Designing an antibody against a plant ELMO domain-containing protein

The target, an ELMO domain-containing protein from flowering plants: MFLCIITESFQRLLNKQDGHRAEWEYPFAVAGINISFMLTQMLDLKAGYPSSLSGICFLQLLEDDEMAFDNLFCVAFQMMDAQWLAKRATYMEFNDVLKSTRMELELELALEGISSVKDLPAYNLLR

The starting antibody Fv: VH: EVQLQESGPSLVKPSQTLSLTCSVTGDSITNGAWNWIRKFPGNKLEYMGYILTETLIYYSPSLKSRISITRDTSKNQHYLQLNSVTSEDTATYYCASGGRLNPMLLLYWGQGTTLTVSS VL: DIVMTQSHKFMSTSVGHRVSITCKASQDVGLFVAWYQQKPGQSPKLLIYWASRRFTGVPDRFTGSGSGTDFTLTISNVQSEDLADYFCQQNRYLPATFGGGTKLEIK

Structure prediction before any mutation:
């Protein structure tokens, strides 16, 4: 499931880059590792009860969906891609875009009316 | 509109257990988080904890050894228990409703009940 | 715990004036700051959440701003009923923590 979702997102990113070789190959691999690390930090998944609001929000989502982390990863990846393109970022701006992606994701998780990852406004980016 | 009302003793002796009740009307306590906050003499607010469900309860670290928050959904009430009180626990105690996924955003507060801990 | 500092414990102003109450977090709390108003003899009421969003029923003369560590509650066209204590609160991390409060007096 997780690999399947990432593979589809990766294929879409590769298709966007067919005319612009190299732009995505290096940032894409680095982005995946950094988004995974970002989510782990943001949600405070290392031990016990989370100490962050986003972690509390995520625990409530996980109660109804065992794939909540995998789905959130895909959403975060697509959010970062969207922000990267919208800002016309260079890879010197990678950490700035990652930080911005984290803040936007934290805000969406805290929205009223969210009961699953599919309710996040950014979930629409997966289509 | 959600309304909250605290009830309990106004005076407790040192080493005793404080027990407070928050009665909620206008919404079910199965919706969102239900919080306790206290305000000390000197105007300082302290967040104490919340209950979302019986398995999703948070206690502030400074109180964790002494505090218990429970609920009774059939009475639409939630409760604060604070063990081994001292004069430093003298404060006005509030219950408050939190948001569904943001338990610490305090949407509506009760009237507050003042507790004095004195021999 | 994240310390929320309101550097002015006491402020005084006049009806019709503008006042700004500041709050500083000891670390980055993003936009997850709320402001509460407590009038004498009353319980606190939520004014602002997510740094700048007004809660239901709050007059538009109350505005919030800031992000990261520095936050401001601005009251324009101050009214006599705005006499209250104002508290900021971060709610990005547990436990939520409050500022020490700013008491606004109206001449």
């Amino acid at each position: 499931m997780f690999l399947c979702i990432i593979t589809e997102s990766f294929q879409r990113l590769l298709n966007k880059q067919d005319g612009h070789r190299a732009e995505w190959e290096y940032p894409f691999a680095v982005a995946g590792i950094n988004i995974s690390f970002m989510l782990t930090q943001m949600l405070d998944l290392k031990a016990g009860y989370p100490s962050s609001l986003s972690g509390i929000c995520f625990l409530q989502l996980l109660e109804d969906d065992e794939m909540a982390f995998d789905n959130l990863f895909c959403v975060a990846f697509q959010m970062m891609d969207a922000q990267w393109l919208a800002k016309r970022a260079t890879y010197m701006e990678f950490n700035d875009v990652l930080k911005s992606t984290r803040m936007e994701l934290e805000l969406e998780l805290a929205l009223e009316g969210i009961s699953s990852v599919k309710d996040l406004p950014a979930y629409n980016l997966l289509r | 509109e959600v309304q909250l009302q605290e009830s309990g003793p106004s005076l407790v002796k040192p080493s005793q257990t404080l027990s407070l009740t928050c009665s909620v009307t206008g919404d079910s306590i199965t919706n969102g988080a239900w919080n306790w906050i206290r305000k000390f003499p000197g105007n300082k607010l302290e967040y104490m904890g919340y209950i979302l469900t019986e398995t999703l309860i948070y206690y502030s670290p400074s109180l964790k050894s002494r505090i218990s928050i429970t609920r009774d959904t059939s009475k639409n009430q939630h409760y604060l228990q604070l063990n081994s009180v001292t004069s430093e626990d003298t404060a006005t105690y509030y219950c408050a409703s939190g948001g569904r996924l943001n338990p610490m955003l305090l949407l509506y507060w009760g009237q507050g009940t003042t507790l004095t801990v004195s021999s | 715990d994240i310390v929320m500092t309101q550097s002015h414990k006491f402020m005084s102003t006049s009806v019709g004036h503008r006042v700004s109450i500041t709050c500083k977090a000891s670390q980055d709390v993003g936009l997850f700051v709320a402001w509460y108003q407590q009038k004498p003899g009353q319980s606190p009421k939520l004014l602002i959440y997510w740094a700048s969003r007004r809660f239901t029923g709050v007059p538009d003369r109350f505005t919030g701003s800031g992000s990261g560590t520095d936050f401001t509650l601005t009251i324009s066209n101050v009214q006599s009923e705005d006499l209250a204590d104002y508290f900021c609160q971060q709610n990005r991390y547990l436990p939520a923590t409050f500022g020490g409060g700013t008491k606004l007096e109206i001449k």

The site spans two stretches of target helix and loop, roughly Tyr49 to Glu63 and Lys99 to Ser115. Numbering is sequential along each chain, not by an antibody scheme. All structures and binding outcomes here are computer predictions, not measurements. Each step is made on the running best and compared with it.

1. Problem: Heavy-chain Asn102, in CDR-H3, packs against target Leu53. If I introduce Asn102Tyr, does predicted binding go down? Solution: Yes, it drops sharply. The model finds no reliable pose, perhaps because the ring is too bulky here.

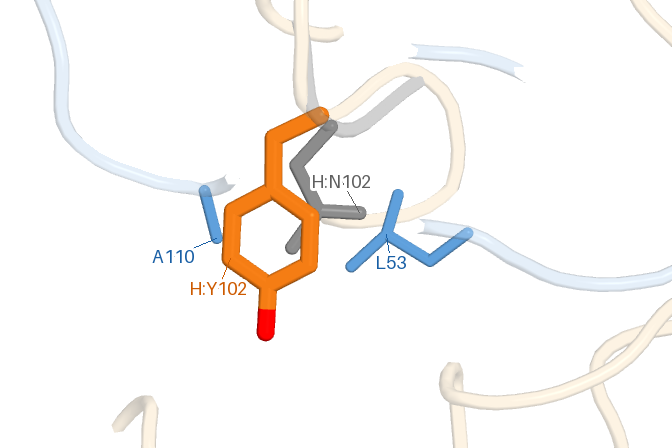
Heavy-chain Asn102Tyr with target Leu53 and Ala110, showing the old side chain in gray, the new in orange and the target's residues in blue. Each close-up shows one of several predicted models, with close polar atoms joined by dashes; the discussion ignores those that don't recur across predictions.

2. Problem: What happens to predicted binding when that same Leu53 contact carries heavy-chain Asn102Val? Solution: It probably deteriorates greatly. Again no credible complex forms. Valine is small, so the position may need polarity or a particular backbone shape too.

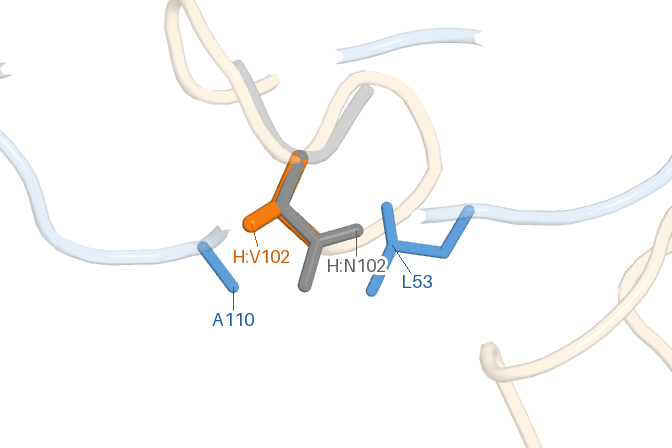
Heavy-chain Asn102Val with target Leu53 and Ala110.

3. Problem: Heavy-chain Arg100 grazes target Gln60 and Glu112, and light-chain Leu31 packs on target Leu107. Light-chain Arg92 pairs backbones with target Leu53 and forms a salt bridge with Glu106, near the like-charged Arg102. Categorise heavy-chain Arg100Leu + light-chain Leu31Trp + light-chain Arg92Lys: affinity-enhancing, reducing or neutral. Solution: Strongly affinity-reducing, by prediction. The pose becomes uncertain, and no single change can be blamed.

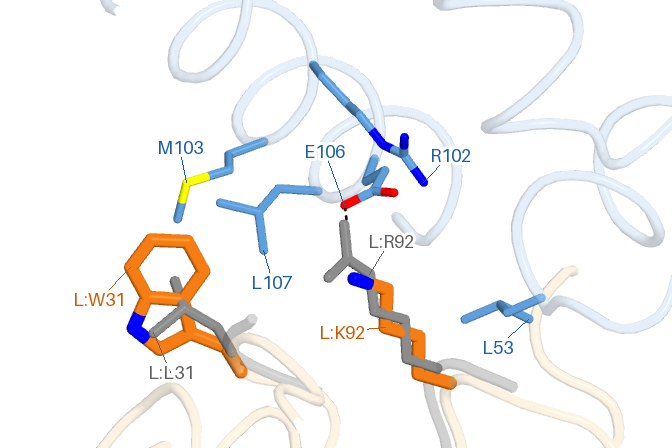
Light-chain Arg92Lys and Leu31Trp with target Leu53, Arg102, Met103, Glu106 and Leu107.

4. Problem: Light-chain Trp50, in CDR-L2, rests on target Ala110 and Leu111. Claim: the Trp50Ile variant and the running best bind about equally. True or false? Solution: False; the variant is predicted to bind far better and becomes the running best. Isoleucine keeps both contacts and adds target Leu107, which light-chain Leu31 releases. Heavy-chain Arg100 and Leu101 gain backbone hydrogen bonds to target Glu112 and Gln60, respectively. The smaller side chain may let CDR-H3 settle closer in this design.

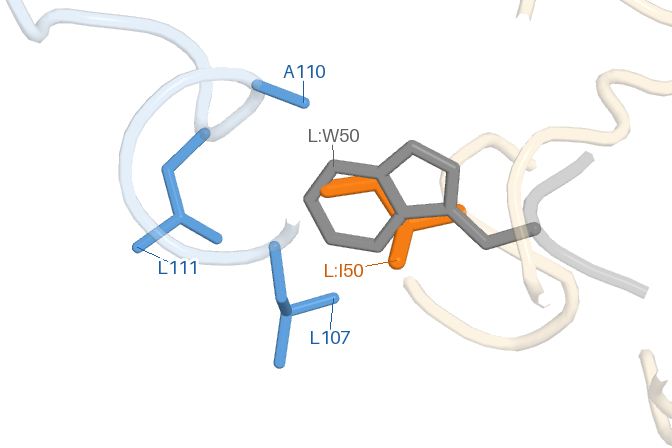
Light-chain Trp50Ile with target Leu107, Ala110 and Leu111.

5. Problem: Heavy-chain Leu107, in CDR-H3, packs against target Glu112. Say whether Leu107Pro raises predicted binding. Solution: It doesn't; it lowers it. Proline makes no lasting contact, and the two backbone hydrogen bonds just gained vanish, though CDR-H2 adds contacts. Proline's rigidity may distort the loop.

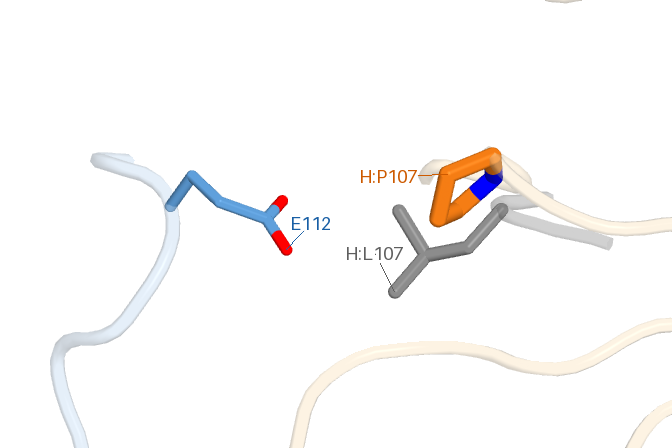
Heavy-chain Leu107Pro with target Glu112.

6. Problem: Light-chain Phe32, in CDR-L1, lies against target Leu53, Glu106, Leu107 and Ala110. Does Phe32Tyr weaken predicted binding? Solution: Yes, it does, severely. Tyrosine retains only Leu53 and Ala110, and heavy-chain Arg100 loses its bond to target Glu112. The added hydroxyl probably fits poorly in this largely nonpolar patch.

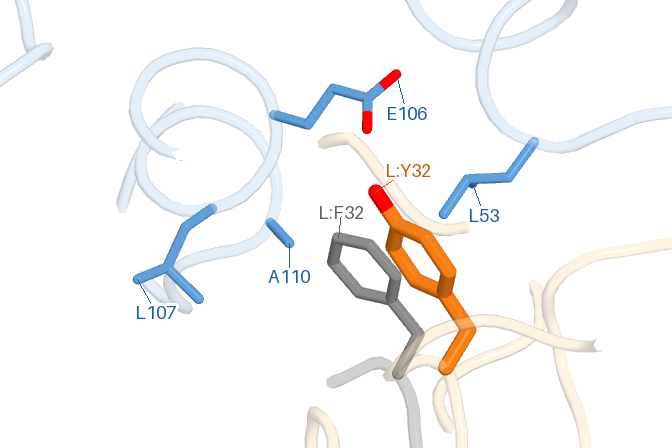
Light-chain Phe32Tyr with target Leu53, Glu106, Leu107 and Ala110.

7. Problem: Heavy-chain Asn102 still touches target Leu53. If I introduce Asn102Phe, does predicted binding go down? Solution: Yes, steeply. No dependable pose emerges. Together with tyrosine and valine, this suggests that bulky or hydrophobic side chains do not suit the position.

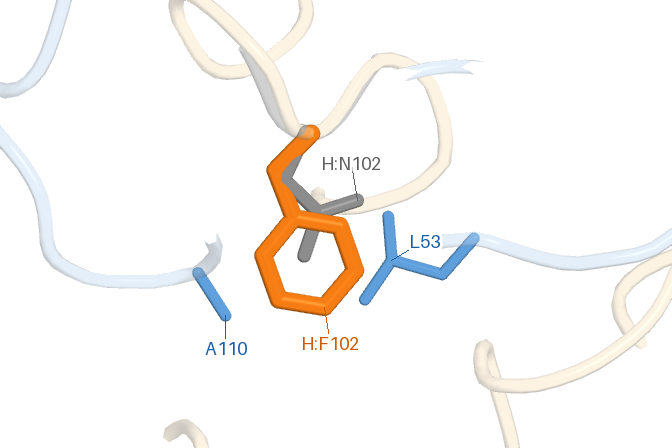
Heavy-chain Asn102Phe with target Leu53 and Ala110.

8. Problem: Light-chain Leu94, in CDR-L3, pairs backbones with target Ser51 and packs on Ser51 and Ile56. What happens to predicted binding with Leu94Gly? Solution: It probably deteriorates badly. The model cannot place the antibody with confidence. Glycine removes the packing side chain and may loosen the paired backbone.

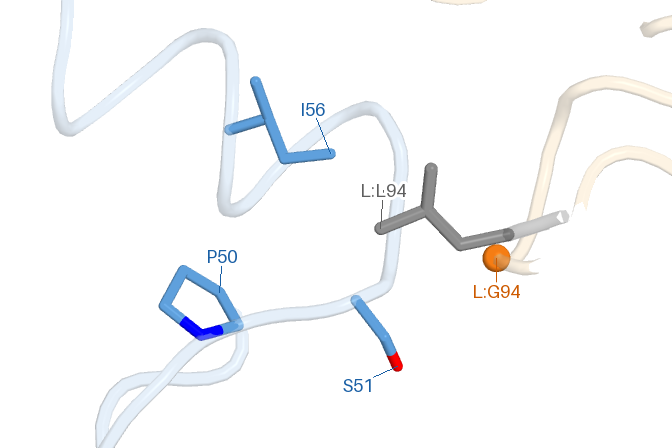
Light-chain Leu94Gly with target Pro50, Ser51 and Ile56.

9. Problem: Heavy-chain Gly32 and Trp34, in CDR-H1, make no stable target contact, while light-chain Ile50 covers target Leu107, Ala110 and Leu111. Categorise heavy-chain Gly32Arg + heavy-chain Trp34Ser + light-chain Ile50Trp: enhancing, reducing or neutral. Solution: Affinity-reducing, by prediction. Neither new heavy-chain residue engages the target, and Trp50 misses target Leu107. Undoing step 4 may contribute, but so may losing Trp34's likely structural support.

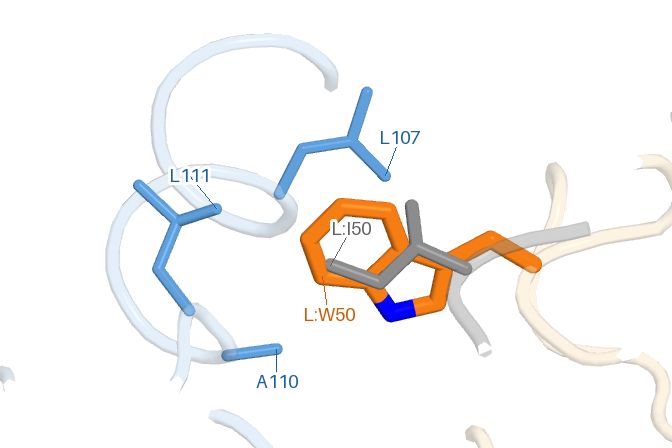
Light-chain Ile50Trp with target Leu107, Ala110 and Leu111.

10. Problem: Heavy-chain Leu101 packs on target Cys57, Gln60, Leu61, Ile114 and Ser115. Heavy-chain Asn102 touches target Leu53, and light-chain Arg92 engages Leu53 and Glu106. Claim: heavy-chain Leu101Pro + heavy-chain Asn102Ser + light-chain Arg92Leu binds about as well as the running best. True or false? Solution: False; it is predicted to bind far worse. Pro101 packs only on target Cys57 and Ala110, while Ser102 hydrogen-bonds to the Ala110 backbone. Leu92 keeps the backbone pairing but cannot form the salt bridge. Lost packing and lost charge may both matter.

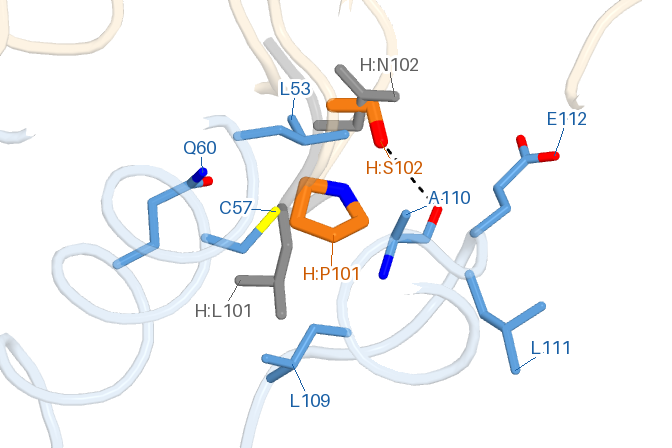
Heavy-chain Leu101Pro and Asn102Ser with target Leu53, Cys57, Gln60, Leu109, Ala110, Leu111 and Glu112.

11. Problem: Heavy-chain Leu101 and light-chain Phe32 hold the contacts described above, and heavy-chain Met104 brushes target Leu53. Say whether heavy-chain Leu101Phe + heavy-chain Met104Leu + light-chain Phe32Tyr raises predicted binding. Solution: It doesn't; it lowers it greatly. No trustworthy pose remains. Phe32Tyr is damaging alone, so this says little about the other two.

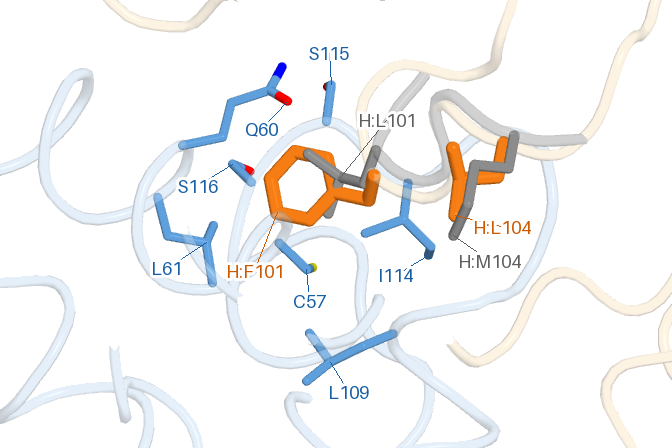
Heavy-chain Leu101Phe and Met104Leu with target Cys57, Gln60, Leu61, Leu109, Ile114, Ser115 and Ser116.

12. Problem: Heavy-chain Leu101 sits between the target's Cys57 helix and Ile114 loop. Does Leu101Arg weaken predicted binding? Solution: No, it strengthens it, giving a new running best. Arginine hydrogen-bonds to the backbones of target Cys57 and Leu109 and packs on Cys57, Ala110, Leu111, Glu112 and Ile114. Its long stem probably preserves packing while its tip satisfies backbone carbonyls that leucine cannot.

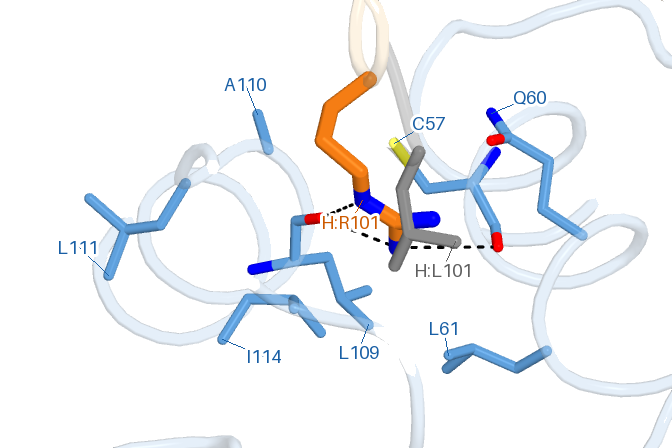
Heavy-chain Leu101Arg with target Cys57, Gln60, Leu61, Leu109, Ala110, Leu111 and Ile114.

13. Problem: Heavy-chain Thr55, in CDR-H2, only skims target Glu63. If I introduce Thr55Arg, does predicted binding go down? Solution: No, it holds about steady, and the change is not kept. Arginine forms a salt bridge with Glu63, but heavy-chain Tyr58 leaves target Tyr49. A charge pair at the rim may be worth little.

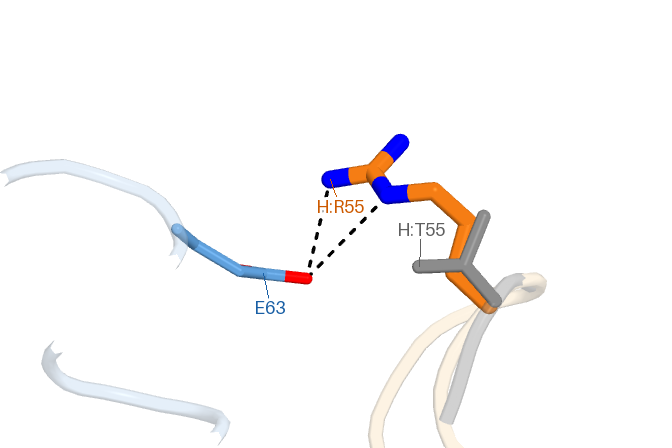
Heavy-chain Thr55Arg with target Glu63.

14. Problem: Heavy-chain Leu107 now lacks a consistent target contact, light-chain Ile50 just grazes target Leu107, and light-chain Asn91 grazes target Leu53. What happens to predicted binding with heavy-chain Leu107Asp + light-chain Ile50Trp + light-chain Asn91Asp? Solution: It probably improves, and all three are kept. Trp50 covers target Leu107, Ala110 and Leu111, while neither aspartate adds a contact. Heavy-chain Arg100, Arg101 and Asn102 gain hydrogen bonds to target Gln60, Glu112 and Ala110, respectively. The aspartates may help position CDR-H3, but no change can be credited alone.

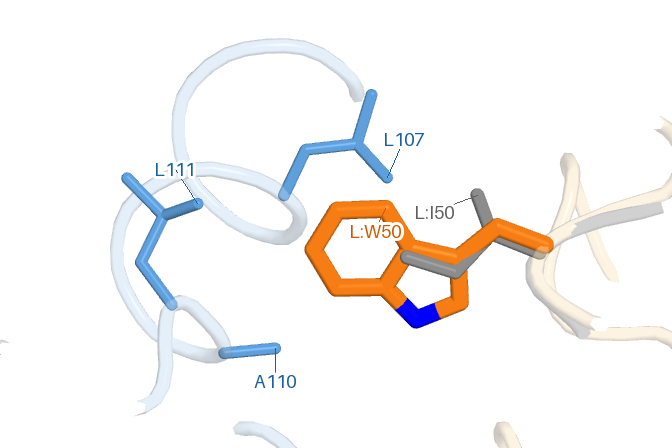
Light-chain Ile50Trp with target Leu107, Ala110 and Leu111.

The overall best, from step 14: VH: EVQLQESGPSLVKPSQTLSLTCSVTGDSITNGAWNWIRKFPGNKLEYMGYILTETLIYYSPSLKSRISITRDTSKNQHYLQLNSVTSEDTATYYCASGGRRNPMLLDYWGQGTTLTVSS VL: DIVMTQSHKFMSTSVGHRVSITCKASQDVGLFVAWYQQKPGQSPKLLIYWASRRFTGVPDRFTGSGSGTDFTLTISNVQSEDLADYFCQQDRYLPATFGGGTKLEIK

It carries heavy-chain Leu101Arg + heavy-chain Leu107Asp + light-chain Asn91Asp, with light-chain Trp50 restored. It is confidently modelled and predicted to bind far better than the start.

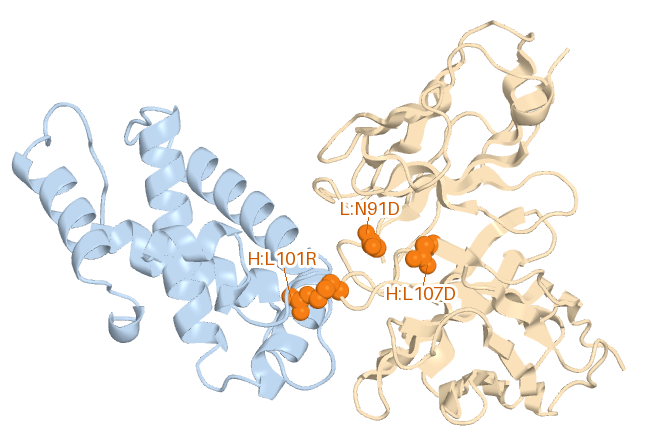
The final complex, with the target pale blue, the antibody pale orange and side chains differing from the start as orange spheres.

For this target, the predictions favor a CDR-H3 rich in hydrogen bonds: heavy-chain Arg100, Arg101 and the small, polar Asn102 engage target Cys57, Gln60 and the backbone from Leu109 to Ile114. They favor hydrophobic light-chain residues nearby: Phe32 on target Leu53 and Leu107, Leu94 on Ile56, and isoleucine or tryptophan at position 50, depending on the surrounding residues. Light-chain Arg92 supplies a salt bridge to target Glu106, though it is never tested alone. They disfavor aromatics or valine at heavy-chain 102, proline at heavy-chain 107, tyrosine at light-chain 32 and glycine at light-chain 94.